Reshaping a minibinder against a Bacillota nucleoside deaminase

The binder covers a patch near the C-terminal end of a nucleoside deaminase from Bacillota, where a helix leads through a short loop into an exposed β-strand. This surface offers free backbone groups along the strand, hydrophobic side chains beside it and a scattering of charges. Every structure here is computed, and every change in binding is a prediction rather than a measurement.

The target sequence, which may be one domain of the protein: MELKDDKYYINKAIELAYSAKKKGDNPFGSILVDESGNILMEDENTQITENDITGHPELKIARRAAEKYDKEFLKKCTMYNSAEPCTMCTGAIYWSGIGRIVFGISKKRLNELKSDGEGSIYYSIHELLGNSGKSFEVIGPMDGMKDEVEAPHK

The starting binder, 93 residues long: GEEELEELIEELKEEIREKFKNLGPGEEVTIFVKDPRLRRVASKVAKREFEEVKEEMEEEEPVILYLFVSFQEDGVYIRLKRLPTKKDEEENQ

The two are predicted to dock like this:
């Protein structure tokens, strides 16, 4: 029996990012995985196709997970994200109780890849959750996956 | 080799335990782990030492402790926060 590592699950989130892109949405995907490695939930960006400014996969998963599972269970779960959760999504993650957050590409790097000069709200999830007064583990940007995590955004 | 890694792990355990034990109410401490050889074990080590120190402190008084582990490009940040309890606030007055 082989346990999956974080890279495996980030690649699953990247597949969802490509799925969103193919539909005309922004290229972001997320999954929720339990302590045993089972994928409990998957979602992708739907901002454009659903005309929903909050259509972020992280927020949708955090909300659904909090409705379905108690906080003690979610504390042991991991959310894997193709990209760093934004400030809005980090707030949803905080309230959900999901205890481990992994992301592929940083928001800082995403901003460097963009050429339009448009500003965005950004505050590091490491800092937001690190100052939150709750226990969390945050991993990102993913080490050794630069090409994979950036490809949907090029 | 393997013996060098075990020595590094023991040094990390000792640093974490020492800094956690000395943490007073309302204080926090951050340990930065730069050595890449420790990256894969840092969270497990931090969580184990956190639970052990918490159990030891709870034998003497109620405590409110939070552990935050942050894996960034430059290394691993291990942060412990100790919040004051109601009893701690009364003793400081």
């Amino acid at each position: 029996m082989e346990l999956k590592d974080d890279k495996y699950y980030i690649n699953k989130a990247i597949e969802l990012a490509y799925s969103a892109k193919k539909k005309g949405d922004n290229p972001f995907g997320s999954i929720l995985v339990d302590e045993s490695g089972n994928i409990l939930m998957e979602d992708e960006n739907t901002q454009i196709t659903e005309n929903d400014i909050t259509g972020h996969p992280e927020l949708k998963i955090a909300r659904r997970a909090a409705e379905k599972y108690d906080k003690e269970f979610l504390k042991k779960c991991t959310m894997y994200n193709s990209a760093e959760p934004c400030t809005m999504c980090t707030g949803a993650i905080y309230w959900s109780g999901i205890g481990r957050i992994v992301f592929g590409i940083s928001k800082k790097r995403l901003n460097e890849l963009k050429s339009d000069g448009e500003g965005s709200i950004y505050y590091s999830i490491h800092e937001l959750l690190g100052n939150s007064g709750k226990s969390f583990e945050v991993i990102g940007p993913m080490d050794g996956m630069k090409d994979e995590v950036e490809a949907p955004h090029k | 080799g393997e013996e060098e890694l075990e020595e590094l792990i023991e040094e990390l355990k000792e640093e974490i335990r020492e800094k956690f034990k000395n943490l007073g109410p309302g204080e926090e401490v951050t340990i930065f782990v730069k050595d890449p050889r420790l990256r894969r074990v840092a969270s497990k080590v931090a969580k184990r030492e956190f639970e052990e120190v918490k159990e030891e402190m709870e034998e003497e008084e109620p405590v409110i402790l939070y552990l935050f582990v942050s894996f960034q490009e430059d290394g691993v940040y291990i942060r412990l926060k100790r919040l004051p309890t109601k009893k701690d606030e009364e003793e400081n007055q």

The second strand of the binder pairs with the target strand through backbone hydrogen bonds to F136, V138 and G140. Binder helix 2 reaches target E137, while binder strand 3 meets G130 and N131 at the end of the target helix. Throughout, residues numbered 100 or above are the target's, and lower numbers are the binder's. Each candidate is made from the current lead and compared with it, beginning with the starting design.

1. The first candidate carries F71→Q/E89→L, and the predicted effect is positive. On strand 2, Q71 keeps the backbone bonds to target V138 and G140 and still rests against I139, but gives up the phenylalanine's packing on E137. Binder K47 now packs on that glutamate, although it also comes near the like charge of R100, and R79 loses its bond to N131. A polar amide may suit the acidic neighbourhood better than a ring. Position 89, in helix 3, makes no lasting target contact, but its contribution cannot be separated. This candidate becomes the current lead.

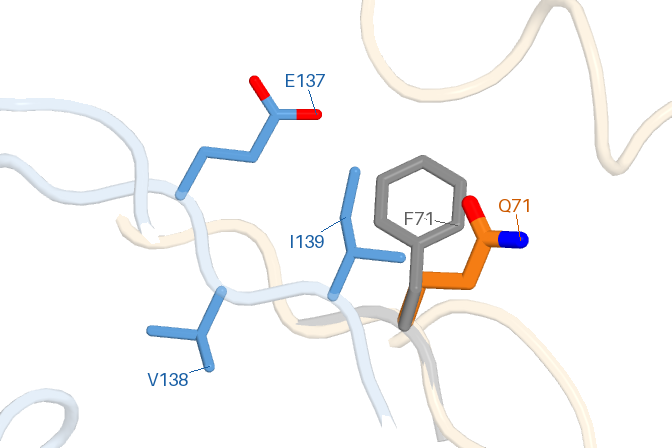
F71→Q beside target E137, V138 and I139, with the old side chain in gray, the new one in orange and target residues in blue. The close-ups each come from a single predicted structure, whose polar contacts are dashed; the text follows the consensus of the predictions, so the two can differ.

2. With S70→T/Q71→N, the binder is much less likely to bind, by the model. Both mutations lie on strand 2 and look conservative. T70 keeps the hydrogen bond to target H126 and adds one to the backbone of V138, while the shorter N71 retains the strand pairing and the contact with I139. Binder K81 even gains a bond to N131. The contacts do not explain the drop, and the lead is unchanged.

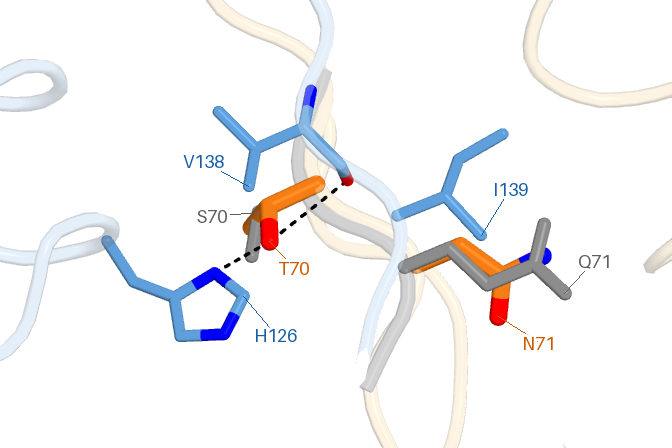
Q71→N and S70→T with target H126, V138 and I139.

3. For S43→Y/L67→V, the predicted effect is strongly negative. In helix 2, the small serine hydrogen-bonds to target E137. Tyrosine packs against it instead, and binder K47 loses both its salt bridge and its packing there, perhaps crowded out by the ring. On strand 2, V67 keeps a backbone bond to S135 but loses the pairing with F136. Either disruption could be costly, and neither mutation is kept.

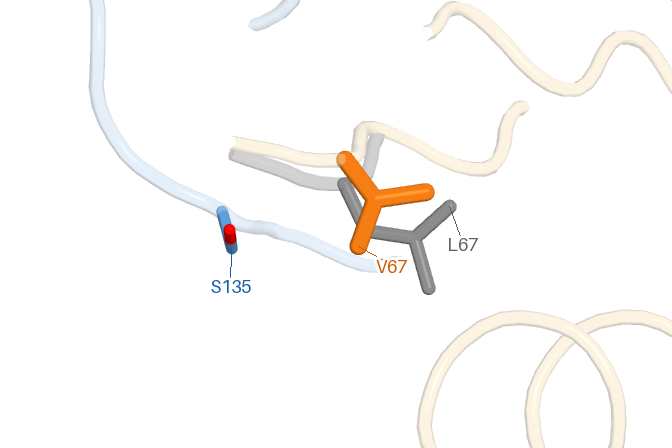
L67→V next to target S135.

4. Y66→R/F68→M/V69→I/Q72→R, all on strand 2, gives a candidate that the model rates as more likely to bind. R66 preserves the tyrosine's contacts with the target loop at G133 and K134. The flexible M68 occupies the same largely hydrophobic hollow as phenylalanine, lined by H126, L129, G130, F136 and V138. I69 retains the strand pairing and the packing on E137. R72 still lies against H126 and adds a salt bridge to E127, a plausible source of the gain, though no mutation is tested alone. Binder R79 also recovers its bond to N131. All four mutations pass into the new lead.

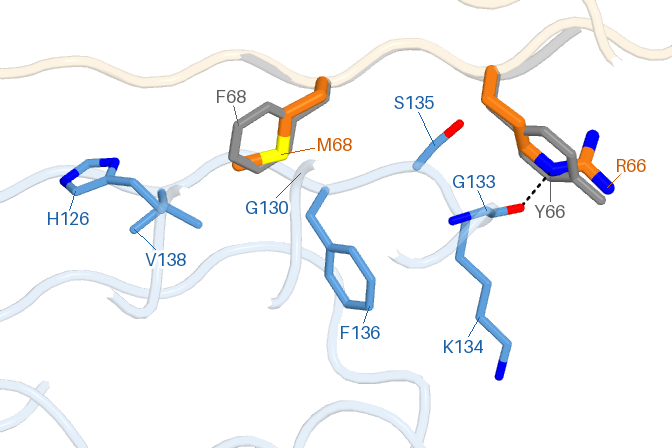
F68→M and Y66→R among target H126, G130, G133, K134, S135, F136 and V138.

5. The pair F20→Y/L67→F has a positive predicted effect. Position 20, in helix 1, has no steady contact with the target in either form. On strand 2, F67 keeps the leucine's backbone bonds to S135 and F136 and also packs on S135, so the broad ring may help cover this end of the paired strands. Binder K81 gains a hydrogen bond to the backbone of S132. The two mutations are carried forward together as the current lead.

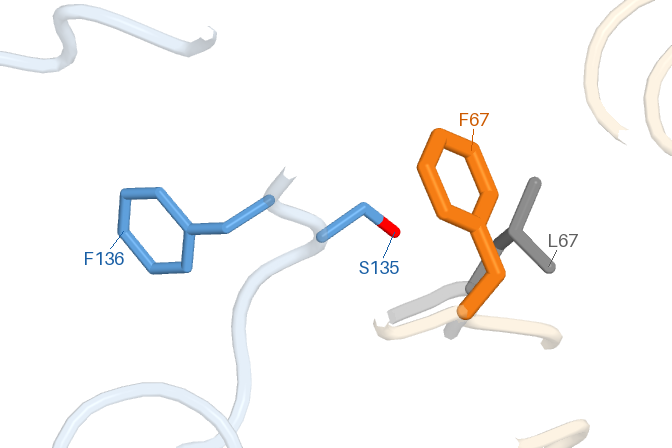
L67→F with target S135 and F136.

6. Introducing F67→E/S70→W/Q71→M/R79→Q makes binding far less likely, by the model. E67 no longer packs on target S135, and W70 trades the serine's hydrogen bond to H126 for bulky contact with H126 and V138. M71 behaves much like the glutamine. On strand 3, the shorter Q79 only grazes G130, losing the arginine's bonds to G130 and N131. The R72–E127 salt bridge also disappears. A new bridge from binder R39 to D143 evidently does not compensate, and the candidate is dropped.

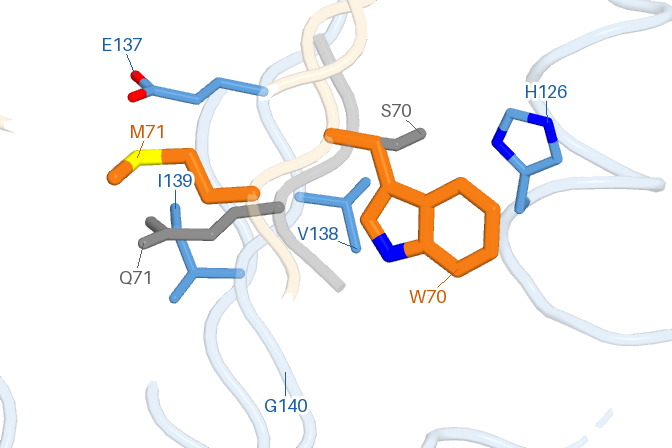
Q71→M and S70→W with target H126, E137, V138, I139 and G140.

7. E28→Q/V45→I leaves predicted binding essentially unchanged. Position 28 is on strand 1 and position 45 in helix 2, and neither engages the target steadily before or after mutation. Binder R79 picks up a salt bridge to E127 without any evident benefit. Mild substitutions away from the contact surface appear to be tolerated here, but the current lead stays.

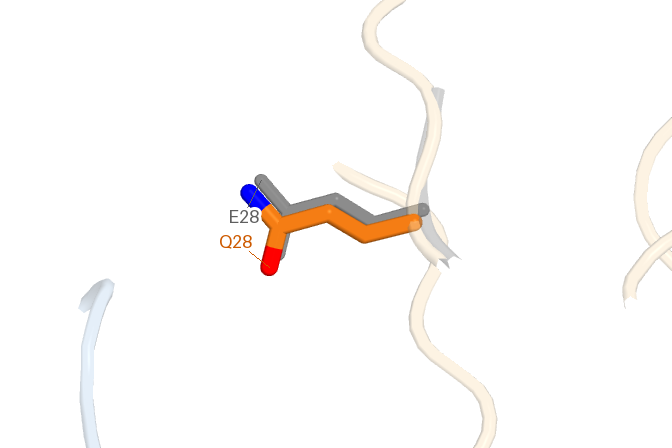
E28→Q, with no target residue near enough to be drawn.

8. The predicted effect of F67→I/R72→P is negative. Both strand 2 positions give up a side-chain interaction. I67 maintains the backbone bonds but lacks the ring's packing on target S135, and P72 still touches H126 but has no charge to offer E127. Proline also restricts the backbone, which may be awkward in a strand. The result fits a useful role for the ring, the salt bridge or both, so F67 and R72 remain.

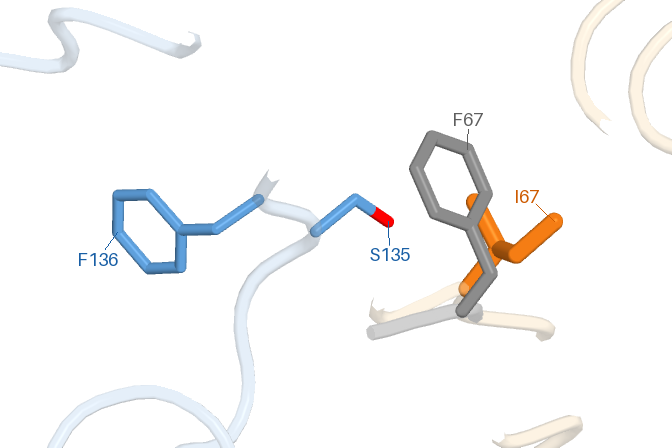
F67→I alongside target S135 and F136.

9. A candidate with I69→P/L83→W is far less likely to bind, according to the model, which cannot place it on the target with confidence. In the lead, I69 sits in the middle of strand 2 and makes backbone bonds to target F136 and V138. Proline has no amide hydrogen to donate, so it probably breaks this pairing. Tryptophan may also be too large for loop position 83, where leucine rests on G133. Without a reliable pose, these explanations are tentative. The candidate is discarded.

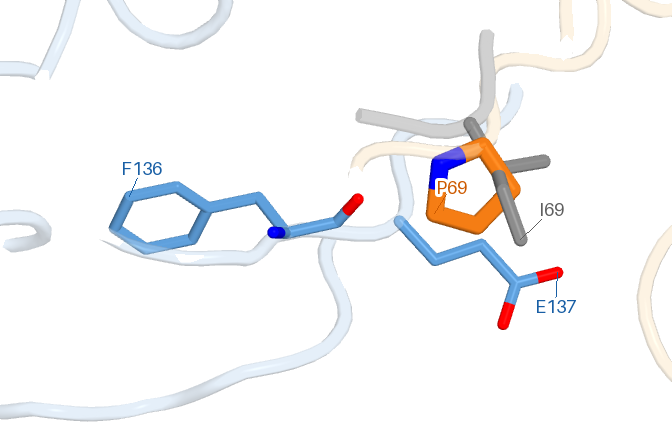
I69→P near target F136 and E137, with the variant superimposed on the earlier design's pose.

10. Mutating S43→K/R66→E produces a large negative predicted effect. Lysine might seem a natural partner for target E137, yet K43 reaches from helix 2 to I139 instead. The serine's hydrogen bond is lost, as is the packing of binder K47 on E137. On strand 2, E66 still lies against G133 and K134, but bonds to S135 in place of the G133 backbone. Putting opposite charges near each other is no guarantee of a salt bridge, and the lead is retained.

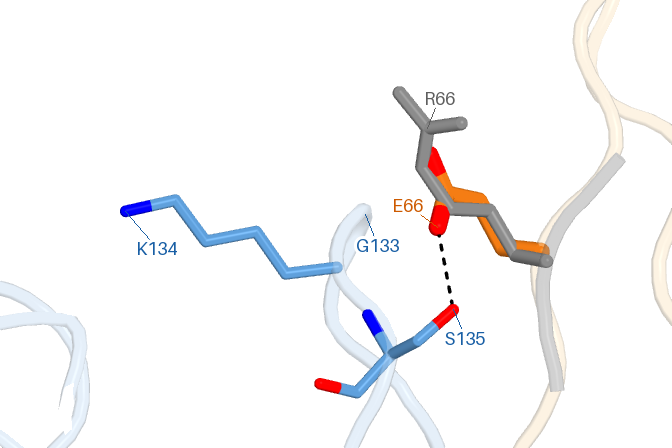
R66→E beside target G133, K134 and S135.

11. M68→S/Q71→L is much less likely to bind than the current lead, by the model. Serine is too short to fill the hollow under strand 2, so it touches target G130 but abandons H126, L129, F136 and V138. L71 keeps the glutamine's backbone bonds and its contact with I139. Binder K47, R79 and L83 also lose packing. The emptied hollow is the likeliest cause, though the leucine cannot be cleared, and both mutations are set aside.

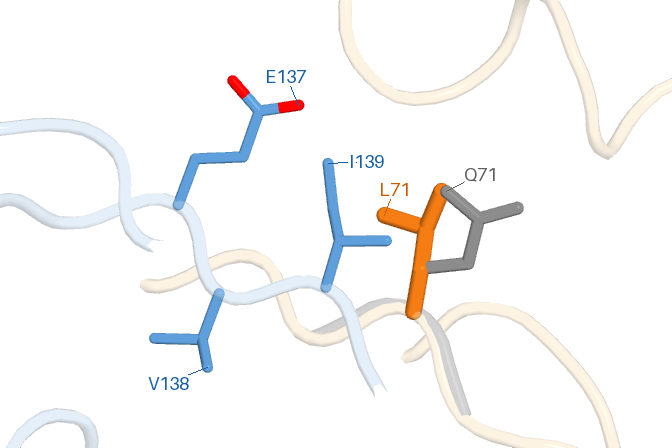
Q71→L with target E137, V138 and I139.

12. With S43→A/R66→K, the predicted effect is about neutral. A43, in helix 2, only brushes target E137 and cannot make the serine's hydrogen bond. K66, on strand 2, still packs on G133 and K134 but no longer bonds to the G133 backbone. Neither bond therefore seems essential. Small size may be what matters at 43, and a long side chain lying over the loop may suffice at 66. The lead does not change.

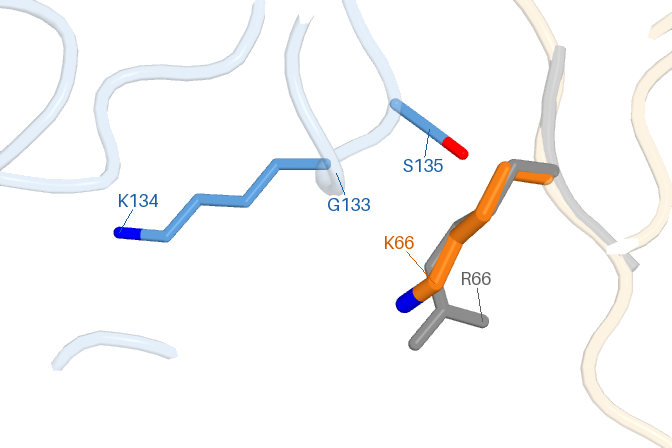
R66→K against target G133, K134 and S135.

13. The combination F67→M/M68→I/R72→H/R79→K has a sharply negative predicted effect. M67 loses the packing on target S135. I68 is hydrophobic but branches close to the backbone, and it reaches only G130, suggesting that the hollow requires length as well. H72 stays against H126 without the salt bridge to E127. On strand 3, K79 keeps the bond to the G130 backbone but loses the packing there and the bond to N131. The blame cannot be divided among these losses, and none of the mutations is adopted.

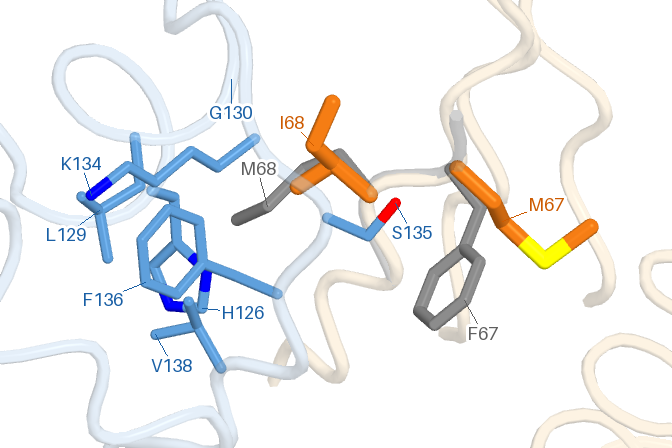
M68→I and F67→M with target H126, L129, G130, K134, S135, F136 and V138.

14. S70→A/L83→I lowers the modelled likelihood of binding. Without its hydroxyl, position 70 on strand 2 cannot hydrogen-bond to target H126 and makes only faint contact with H126 and V138. In the loop, I83 loses the leucine's contact with G133, and the R72–E127 salt bridge goes too. The hydroxyl may help, but since the threonine candidate keeps this bond and still fares poorly, the bond alone is no assurance. The lead keeps S70 and L83.

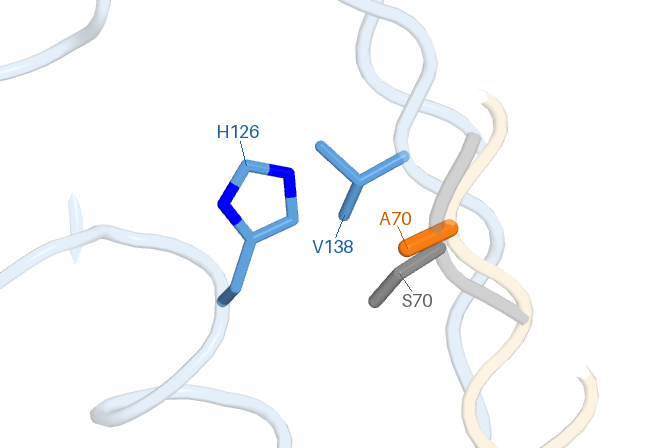
S70→A near target H126 and V138.

15. For R66→Q/R72→D, the model predicts a strongly negative effect. At one end of strand 2, Q66 reproduces the arginine's contacts with target G133 and K134. At the other, D72 loses both the packing on H126 and the salt bridge to E127, and is left skimming G140. A short acid in place of a long base may be repelled by E127, which makes it the stronger suspect. However, binder K81 and L83 also lose contacts with the target loop. The lead stands.

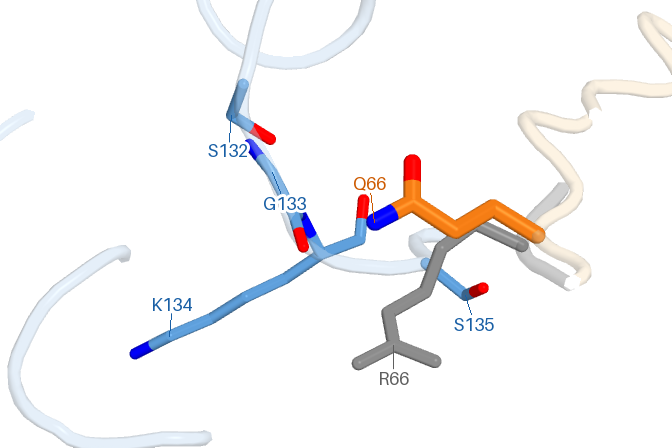
R66→Q with target S132, G133, K134 and S135.

16. S43→P/Q71→M/K81→E/L83→V yields a candidate far less likely to bind, by the model, and its pose shifts. P43 scarcely reaches target E137 and may distort helix 2, while M71 preserves the glutamine's contacts. On strand 3, K81 donates hydrogen bonds to the backbone of G130 and S132, which glutamate cannot do. The shorter V83 loses G133, and binder R79 lets go of N131. The hold on the target's helix end and loop thus appears to weaken broadly, and the candidate is not taken forward.

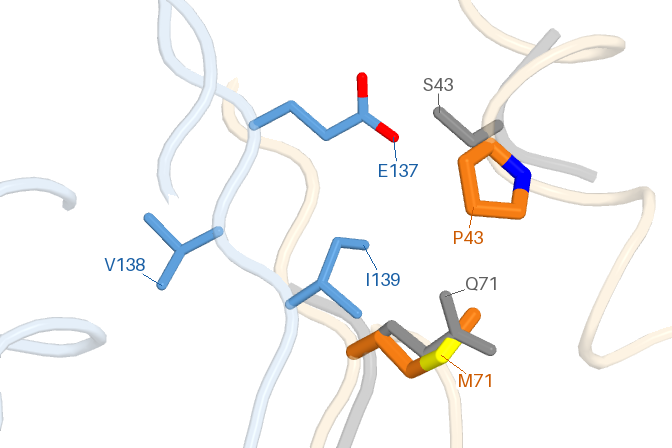
Q71→M and S43→P with target E137, V138 and I139.

17. The predicted effect of M68→N/I69→V, both on strand 2, is negative. N68 touches target G130 and hydrogen-bonds to the backbone of L129 and K134, but gives up the rest of the methionine's packing. V69 restores the starting residue and has the same contacts as isoleucine. The new polar bonds may partly offset the poorer filling of the hollow, since the decline is milder than with serine or isoleucine at 68, though those candidates carry other mutations. The lead is kept.

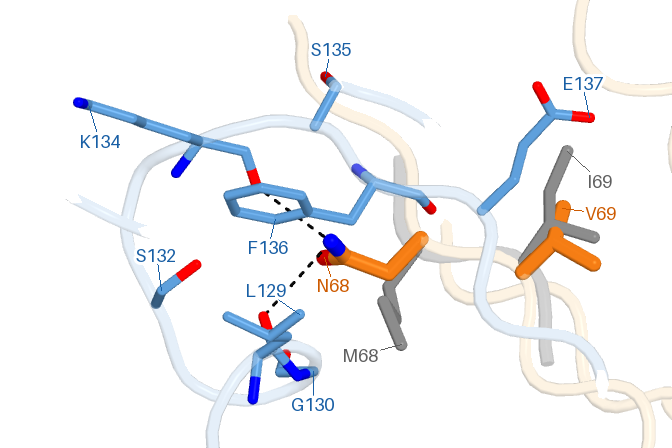
M68→N and I69→V with target L129, G130, S132, K134, S135, F136 and E137.

The best design overall is candidate 5, which accumulates F20→Y/Y66→R/L67→F/F68→M/V69→I/F71→Q/Q72→R/E89→L. It is far more likely to bind than the starting design, by the model, and its interface is predicted with confidence.

Its sequence: GEEELEELIEELKEEIREKYKNLGPGEEVTIFVKDPRLRRVASKVAKREFEEVKEEMEEEEPVILRFMISQREDGVYIRLKRLPTKKDLEENQ

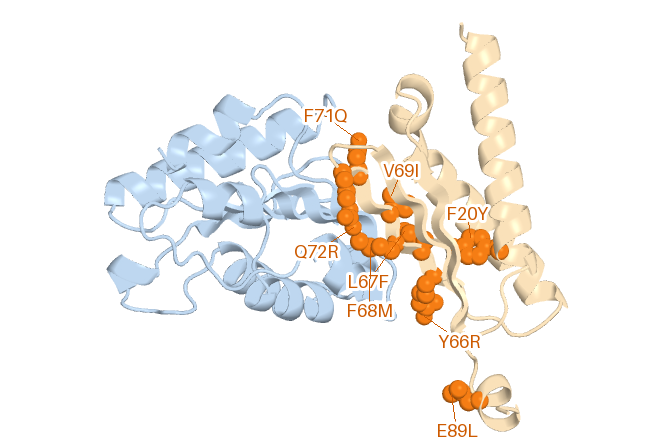
The final complex, with the target in pale blue, the binder in pale orange and side chains that differ from the start as orange spheres.

For this target, the predictions favor an unbroken binder strand whose positions 67, 69 and 71 pair with target F136, V138 and G140. Along it, they favor a long side chain such as arginine or lysine at 66, phenylalanine at 67, and a far-reaching hydrophobic residue such as methionine at 68 to fill the hollow beside L129, F136 and V138. Isoleucine or valine fits at 69, serine at 70 by H126, glutamine at 71, and arginine at 72 to reach E127. Around the strand, they favor a small residue at 43, with K47 free to meet E137, and R79, K81 and L83 holding the target's helix end and loop. They disfavor proline in the pairing strand, bulk at 43 or 70, short or β-branched residues at 68, and acids at 66, 67, 72 or 81. Because the mutations are always tested in groups, each preference at a single position remains an inference.